The target is a bacterial WbuC family cupin fold metalloprotein.

Target sequence: MTAVFFVETDIALIEKHHYAMLKRLAVESPLRRARICLHPDREDPLHEMIIAFCRDSYVAPHRHHDKSESFHLIEGQVMIVTFNEAGEPTYRVTLGDPSTGKPSIYRLNCKLWHTVIPLTEFVILHETTNGPFIRHQTDYAPWGPKDGDIPAIEAFLHRAQTQTMAEPPPRVLKPPMPREEP

Starting binder: RRFKMTKEELLKYLYEELLDGMASFNQARNIYEQRFKGSFKDDILKFAKKNGMDTGEFKRKYMNV

Co-folded model of the target and the binder:
């Protein structure tokens, strides 16, 4: 079973059957997620992926050095949670596809501890980040539960979603409010 | 749900996840060693070499040892 595909054509088009395929592969995968890489190979300086997550896909809390990431939600809802050095939540936002009325676009410009929590049976999103991948640019949180430790993961995700947020919050830039129209 | 991947299929899967930063080395090791006896470190290095990756490069770039 192959969980990743690279698009090597001049033009990449993602159609309904690609989403269905990604969901099937996500269900069958050990990490409960699957991707199509729109970039032709790992050395490309711009990495773009269409990723399907199952609800139970555990994204271990981590942070990036010297790279950014952004998400565009295509289907479903996710929660992004950031943390301080002690592993206490400092910010939460729920992202959703355009039909939800929630923010659909998210970009992280700095190295905050964070995780991504799927909230719906499936989530499909478009991720953009700097390439190529350099392992030394990613830290995994030492207070994060290990993969496979289901009770610890469930407790962590519950706290991430519900615990009173600690200081300091990250700086969140909102676009200017549009002019009010009746 | 029963695990359905062969050892080789799981190694290929975890190799791709490591190359793309979608799993840490420790996460990949845990997944592998919960399902198969043996050393993930040894098996993934053999797999990487078989796929044309320099083992020194693989250790530096993808292993947290």
């Amino acid at each position: 079973m192959t969980a990743v595909f690279f698009v090597e054509t001049d033009i990449a088009l993602i159609e309904k059957h690609h989403y269905a395929m990604l969901k099937r592969l996500a269900v069958e995968s050990p990490l409960r997620r699957a991707r199509i890489c729109l970039h032709p190979d790992r050395e490309d300086p711009l990495h773009e992926m269409i990723i399907a997550f199952c609800r139970d896909s555990y994204v271990a809390p981590h942070r990036h050095h010297d790279k950014s990431e952004s998400f565009h939600l295509i289907e479903g809802q996710v929660m992004i949670v950031t943390f301080n050095e002690a592993g206490e939540p400092t910010y939460r936002v729920t992202l959703g596809d355009p039909s939800t009325g929630k923010p659909s676009i998210y970009r992280l410009n700095c190295k905050l501890w964070h995780t991504v929590i799927p909230l719906t049976e499936f989530v499909i999103l478009h991720e953009t980040t700097n390439g190529p991948f350099i392992r030394h640019q990613t830290d995994y949180a030492p207070w994060g539960p290990k993969d496979g430790d289901i009770p610890a993961i469930e407790a962590f995700l519950h706290r991430a979603q519900t615990q009173t947020m600690a200081e300091p919050p990250p700086r969140v830039l909102k676009p200017p409010m549009p002019r009010e129209e009746p | 749900r029963r695990f359905k991947m062969t050892k080789e299929e799981l190694l290929k899967y975890l190799y791709e996840e490591l190359l793309d930063g979608m799993a840490s080395f420790n996460q990949a090791r845990n997944i592998y060693e919960q399902r198969f006896k043996g050393s993930f470190k040894d098996d993934i290095l053999k797999f990487a070499k078989k796929n044309g990756m320099d083992t020194g490069e693989f250790k530096r770039k993808y292993m947290n040892v």

All structures and binding effects here are model predictions, and experiments might show something different.

## Variant 1: E9N+E17K

Problem: In the binder's first helix, E9 grazes target M1, while E17 rests against target L31 and forms a salt bridge with R35. What does E9N+E17K do?

Solution: Predicted affinity decreases sharply, and the binder cannot be placed reliably. Lysine facing R35 probably turns attraction into repulsion, though E9N may contribute. The starting design remains the reference, the best design so far.

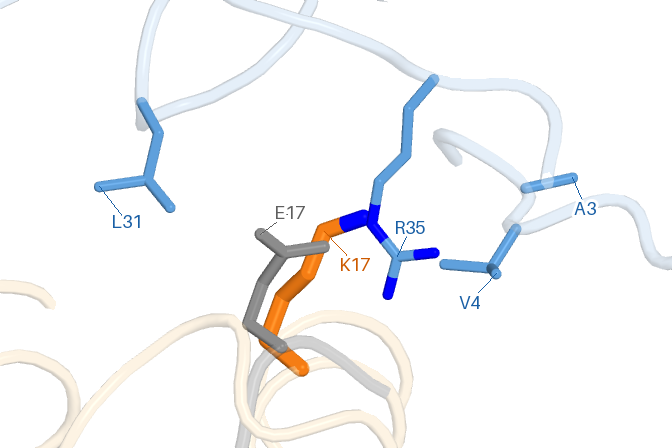
E17K near target L31 and R35, with the old side chain gray, the new one orange and target residues blue. Here and below, any dashes link polar atoms that lie close in one sampled model; the text counts only contacts that most of the models share.

## Variant 2: M22L+S24G

Problem: In a binder loop, M22 lies against target R35 and hydrogen-bonds to R33 through its backbone, while S24 touches target Y140. How does M22L+S24G fare?

Solution: It ranks far worse, with no dependable binding pose. Branched leucine may fit poorly, or glycine may loosen the loop; the two effects cannot be separated.

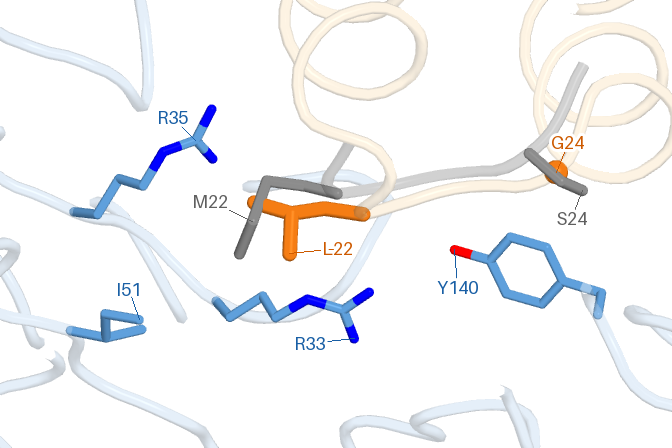
M22L and S24G with target R33, R35 and Y140.

## Variant 3: S24A+M63A

Problem: Binder S24 meets target Y140, whereas M63, in the fourth helix, has no lasting target contact. What follows from S24A+M63A?

Solution: The predicted loss is large, and the pose is uncertain. The loop may need serine's hydroxyl, although shortening M63 could also disturb the binder's fold.

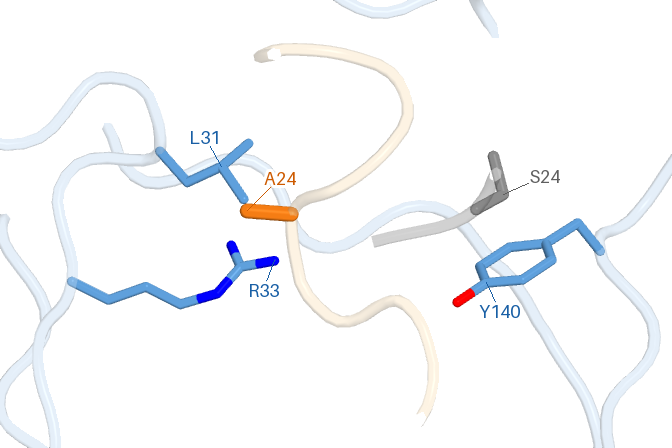
S24A, overlaid on the reference pose, with target L31, R33 and Y140.

## Variant 4: D20S

Problem: D20, in the binder's first helix, forms salt bridges with target R35 and R42. What happens with D20S?

Solution: The modelled interface deteriorates badly. Serine hydrogen-bonds to R35, but the salt bridges disappear. A neutral hydroxyl seems a poor substitute for a negative charge between these arginines.

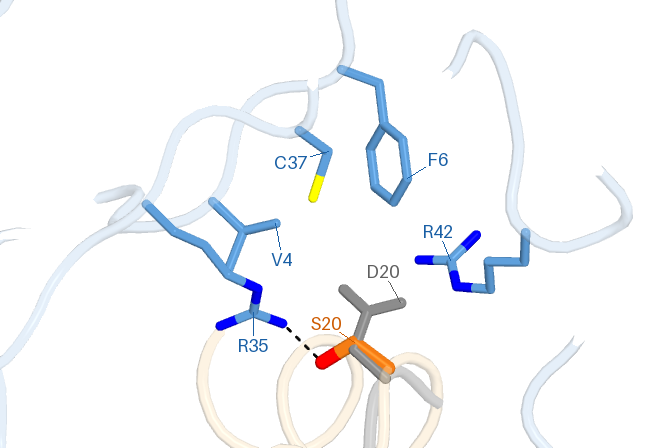
D20S with target R35 and R42.

## Variant 5: M5R

Problem: Binder M5, in the opening loop, touches target M1 and P30. Does M5R change anything?

Solution: Predicted affinity holds about level, so the reference stays. Arginine keeps M1 but lets go of P30, which binder I31 picks up amid other small shifts. Methionine's particular contribution appears modest.

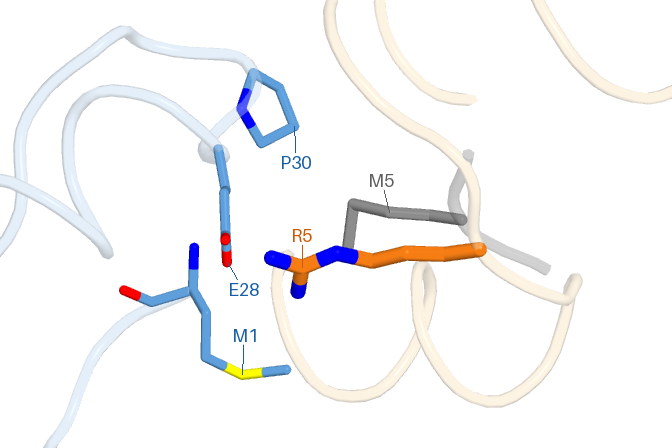
M5R with target M1, E28 and P30.

## Variant 6: Q27E+Y62F

Problem: Q27, in the binder's second helix, sits against target D147, and Y62, in the fourth, against target F133. What is the effect of Q27E+Y62F?

Solution: The variant ranks alongside the reference and is not adopted. Both contacts persist, although E27 brings a negative charge close to D147. Either each replacement matters little or their effects cancel.

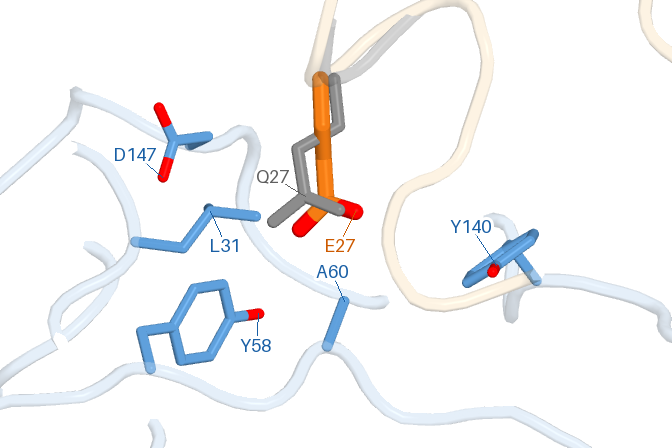
Q27E with target Y58, Y140 and D147.

## Variant 7: E17L

Problem: Binder E17 combines a contact with target L31 and a salt bridge to R35. How does E17L compare?

Solution: It is predicted to diminish binding. Leucine still touches L31 but cannot pair with R35. The salt bridge from binder E16 to target R42 and the backbone bond from binder M22 to target R33 also go. Hydrophobic contact apparently cannot make up for the charge.

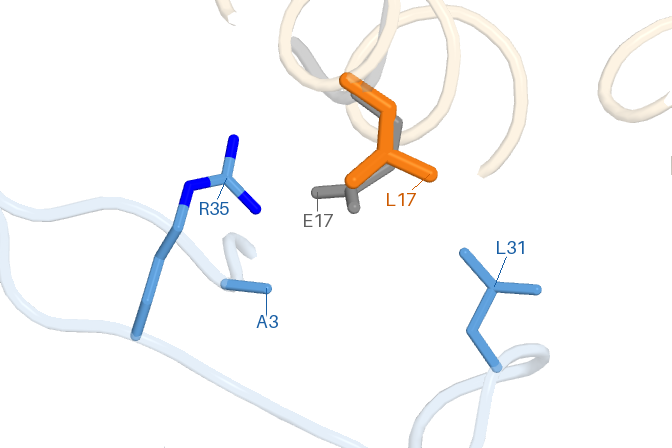
E17L with target A3, L31 and R35.

## Variant 8: E17A

Problem: What if the same binder glutamate, lying against target L31 and paired with R35, is shortened by E17A?

Solution: Predicted affinity decreases. Alanine only brushes R35 and no longer reaches L31, and binder E16 again loses its salt bridge to target R42. Matching results from a small and a large neutral residue point to the missing carboxylate.

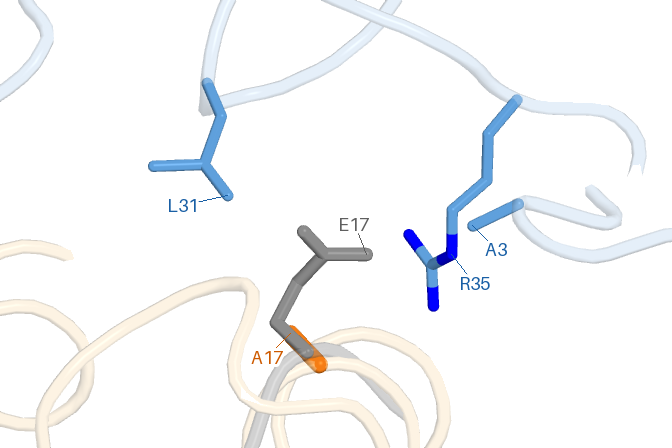
E17A beside target L31 and R35.

## Variant 9: S24H+M63I

Problem: With binder S24 against target Y140 and binder M63 making no regular target contact, what does S24H+M63I bring?

Solution: A steep predicted loss, with no trustworthy pose. Histidine may be too bulky here. Every variant altering S24 so far has done badly, which suggests a sensitive position, but each carries a second replacement.

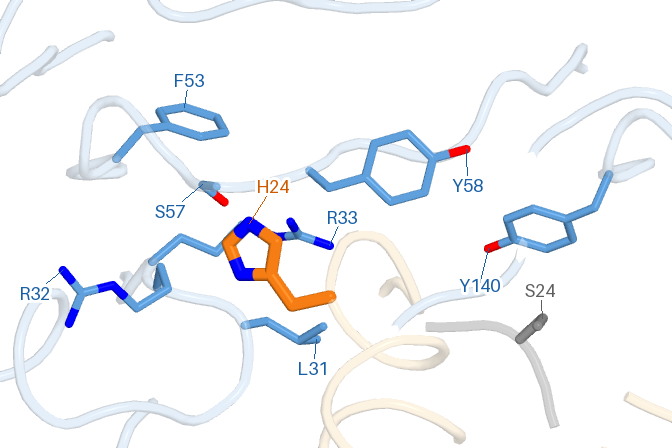
S24H, overlaid on the reference pose, with target R33, Y58 and Y140.

## Variant 10: E17R

Problem: Binder E17 touches target L31 and pairs with R35. Where does E17R leave the design?

Solution: It ranks much worse, and no convincing pose emerges. This time the charge reversal stands alone. Neutral residues at 17 hurt and a positive one hurts more, as expected if R35 attracts glutamate and repels arginine.

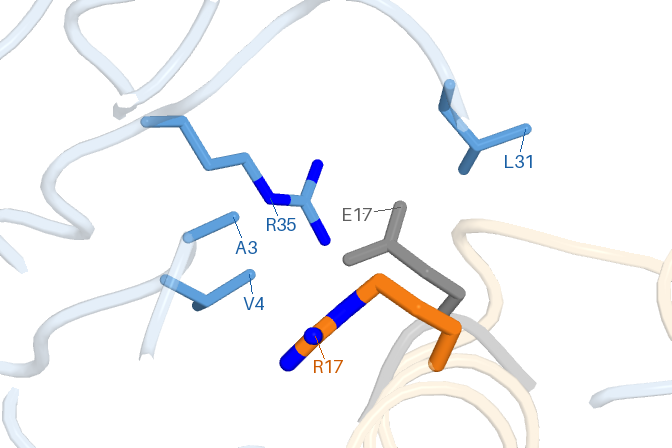
E17R with target V4, L31 and R35.

## Variant 11: K61M

Problem: K61, in the binder's fourth helix, makes only glancing contact with target R135. What does K61M do?

Solution: Predicted binding is essentially unchanged, and the reference stands. Methionine settles against target F133 and R135, while binder Y62 shifts from F133 to R135. The contacts seem to be redistributed with little net benefit.

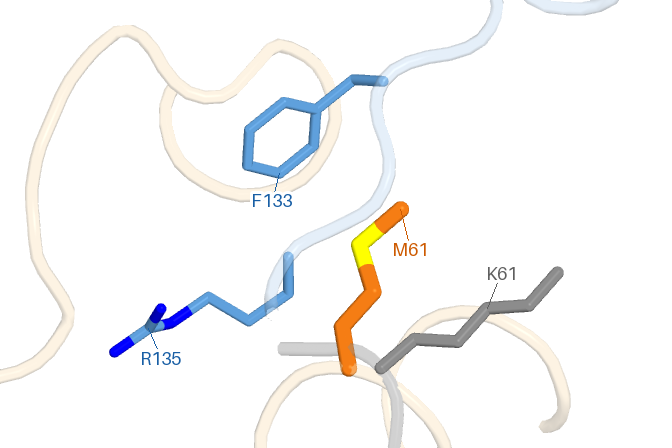
K61M with target F133 and R135.

## Variant 12: K49E

Problem: K49, in the binder's third helix, has no consistent contact with the target. Does K49E matter?

Solution: Predicted affinity increases, and this variant becomes the reference. E49 also stays clear of the target, while binder I31 trades target D147 for P30. The contacts do not explain the gain; an effect on overall charge or the binder's fold is possible.

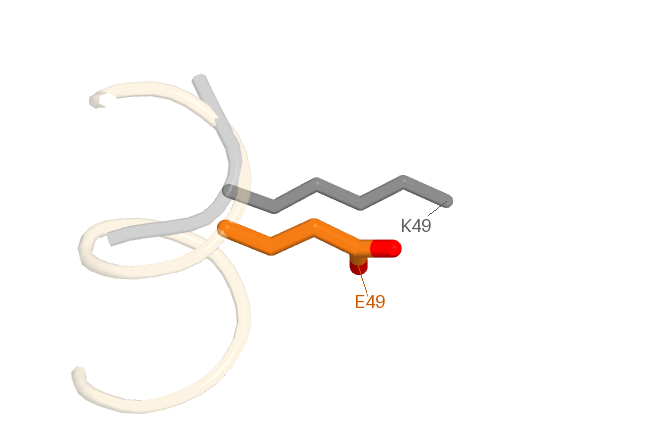
K49E, with no target residue close enough to be drawn.

## Variant 13: N30M

Problem: N30, in the binder's second helix, touches target D147 and hydrogen-bonds to its backbone. How does N30M fare?

Solution: There is no clear predicted gain or loss, so N30 stays. Methionine keeps the contact but drops the hydrogen bond, suggesting that this bond is dispensable.

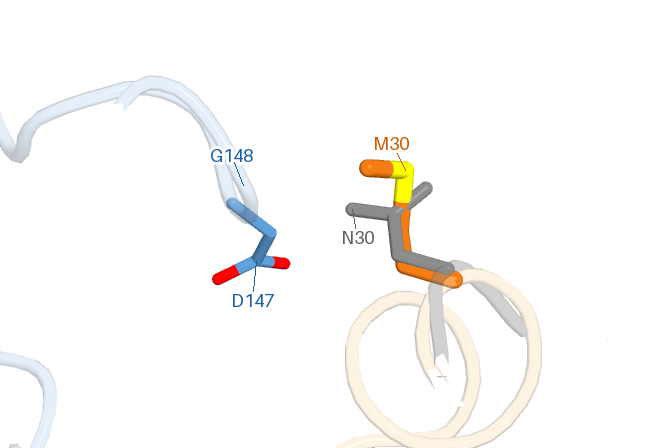
N30M with target D147 and G148.

## Variant 14: L14F+M22Q

Problem: L14, in the binder's first helix, makes no sustained target contact. Binder M22 lies against target R35, its backbone bonded to R33. What comes of L14F+M22Q?

Solution: The modelled interface improves, and both replacements enter the reference. F14 reaches target L31, and Q22 preserves methionine's contacts. Binder L10 now meets target P30, while binder I31 leaves target P30 and L31. The aromatic ring may cover this hydrophobic patch better, and polar glutamine may suit the arginines, but neither replacement is tested alone.

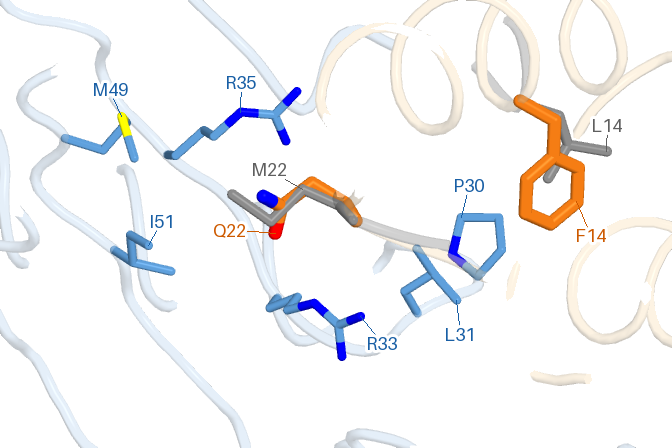
L14F and M22Q with target P30, L31, R33 and R35.

## Variant 15: L19K+N30V

Problem: Binder L19, in the first helix, leans on target R42, and binder N30 touches D147 and bonds to that target residue's backbone. What does L19K+N30V do?

Solution: The ranking hardly moves, and the reference is kept. K19 still touches R42 but places a positive charge beside it. V30 contacts D147 without a hydrogen bond, while binder N26 gains one to D147. The replacements could be individually neutral or could offset each other.

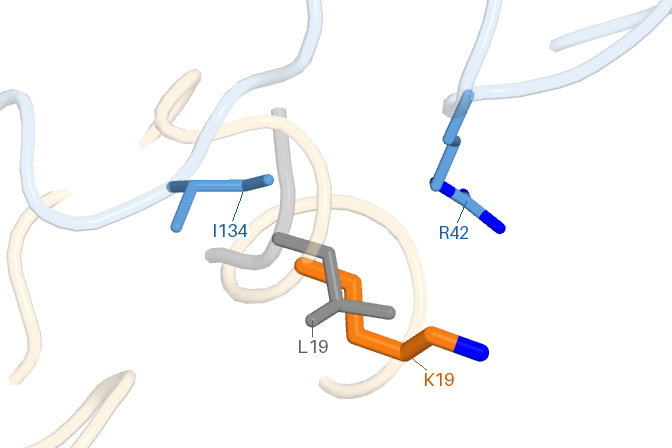
L19K with target R42 and I134.

## Variant 16: N30V

Problem: What happens when N30V alone replaces the binder asparagine that touches target D147 and bonds to its backbone?

Solution: It is predicted to boost binding and becomes the reference. V30 rests against D147, binder N26 again hydrogen-bonds to that residue, and binder Q27 leaves target L31. Since methionine brought no gain on the earlier reference, valine's compact shape may matter more than hydrophobicity alone. The comparison also suggests that L19K cancelled this benefit, plausibly by repelling R42.

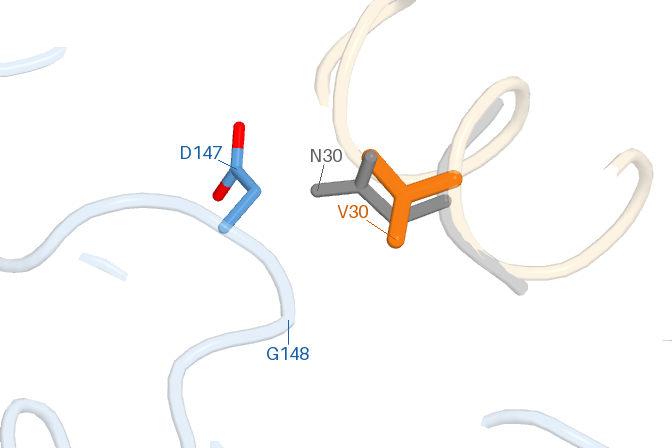
N30V with target D147 and G148.

## Variant 17: Y13L+S24T

Problem: Y13, in the binder's first helix, spans target A3, S29, P30 and L31 and hydrogen-bonds to the L31 backbone. Binder S24 touches target Y140 and bonds to it through its own backbone. How does Y13L+S24T compare?

Solution: The modelled interface deteriorates. L13 retains only A3 and P30, and T24 touches Y140 without the hydrogen bond. Nearby, binder Q22 loses a hydrogen bond to target R33, and binder A23 leaves target L31. Either replacement could be responsible.

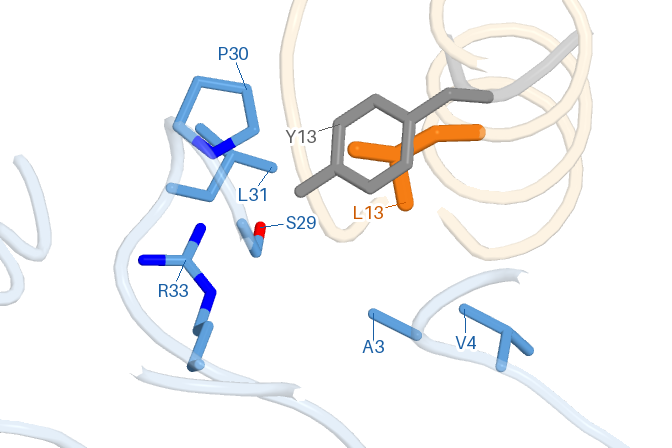
Y13L with target A3, S29, P30 and L31.

## Variant 18: Y13I

Problem: Binder Y13 covers target A3 and S29 through L31, bonding to the L31 backbone. What does Y13I do on its own?

Solution: The result is a predicted loss. Isoleucine touches only P30, and a new contact from binder F14 to P30 does not compensate. Like leucine, it lacks tyrosine's broad ring and hydroxyl, which probably supply the reach and the hydrogen bond.

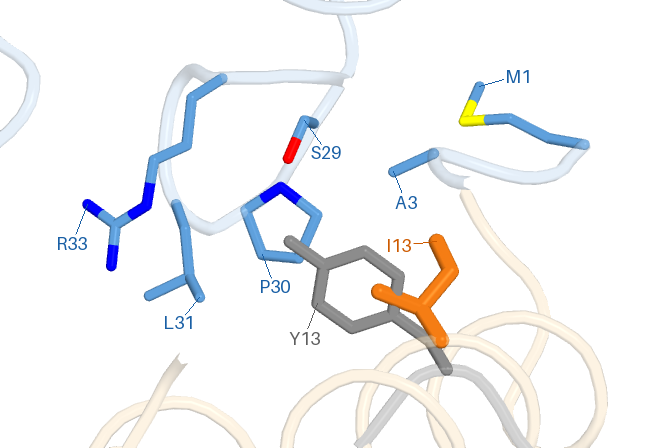
Y13I with target A3, S29, P30 and L31.

## What the target wants

The best design is variant 16, which carries L14F+M22Q+N30V+K49E. It ranks far better than the start, and its interface is predicted with confidence.

Final binder: RRFKMTKEELLKYFYEELLDGQASFNQARVIYEQRFKGSFKDDILKFAEKNGMDTGEFKRKYMNV

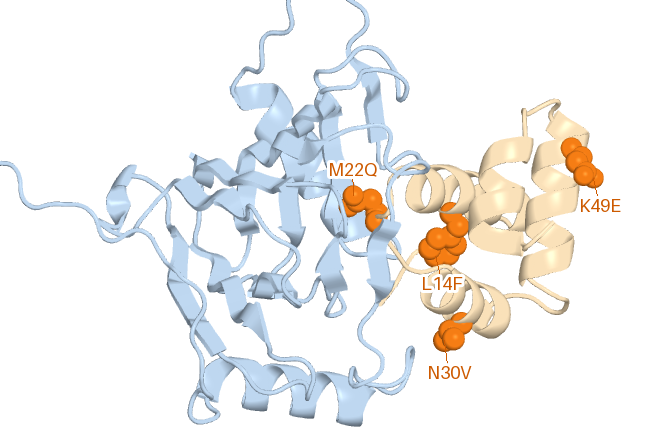
The final complex, with the target pale blue, the binder pale orange and side chains that differ from the start as orange spheres.

Above all, the predictions favor acidic binder residues facing target R35 and R42. E17 pairs with R35, E16 with R42, and D20 with both. Neutral replacements at 17 or 20 are predicted to weaken binding, and a positive charge at 17 does so severely. Lysine at 19 also looks best avoided.

Against the target's P30 and L31 patch, the models favor tyrosine at binder position 13, whose ring and hydroxyl serve better than a smaller aliphatic side chain. F14 adds contact with L31, and Q22 hydrogen-bonds to target R33 in the final model, though their benefit is seen only together. Binder S24 is worth keeping beside target Y140, with the caveat that it is never changed alone.

Near target D147, the predictions favor compact valine at binder position 30, with N26 supplying a hydrogen bond. They also favor glutamate at binder position 49, for reasons the contacts do not reveal. Binder positions 5, 27, 61 and 62 appear tolerant of the replacements tried.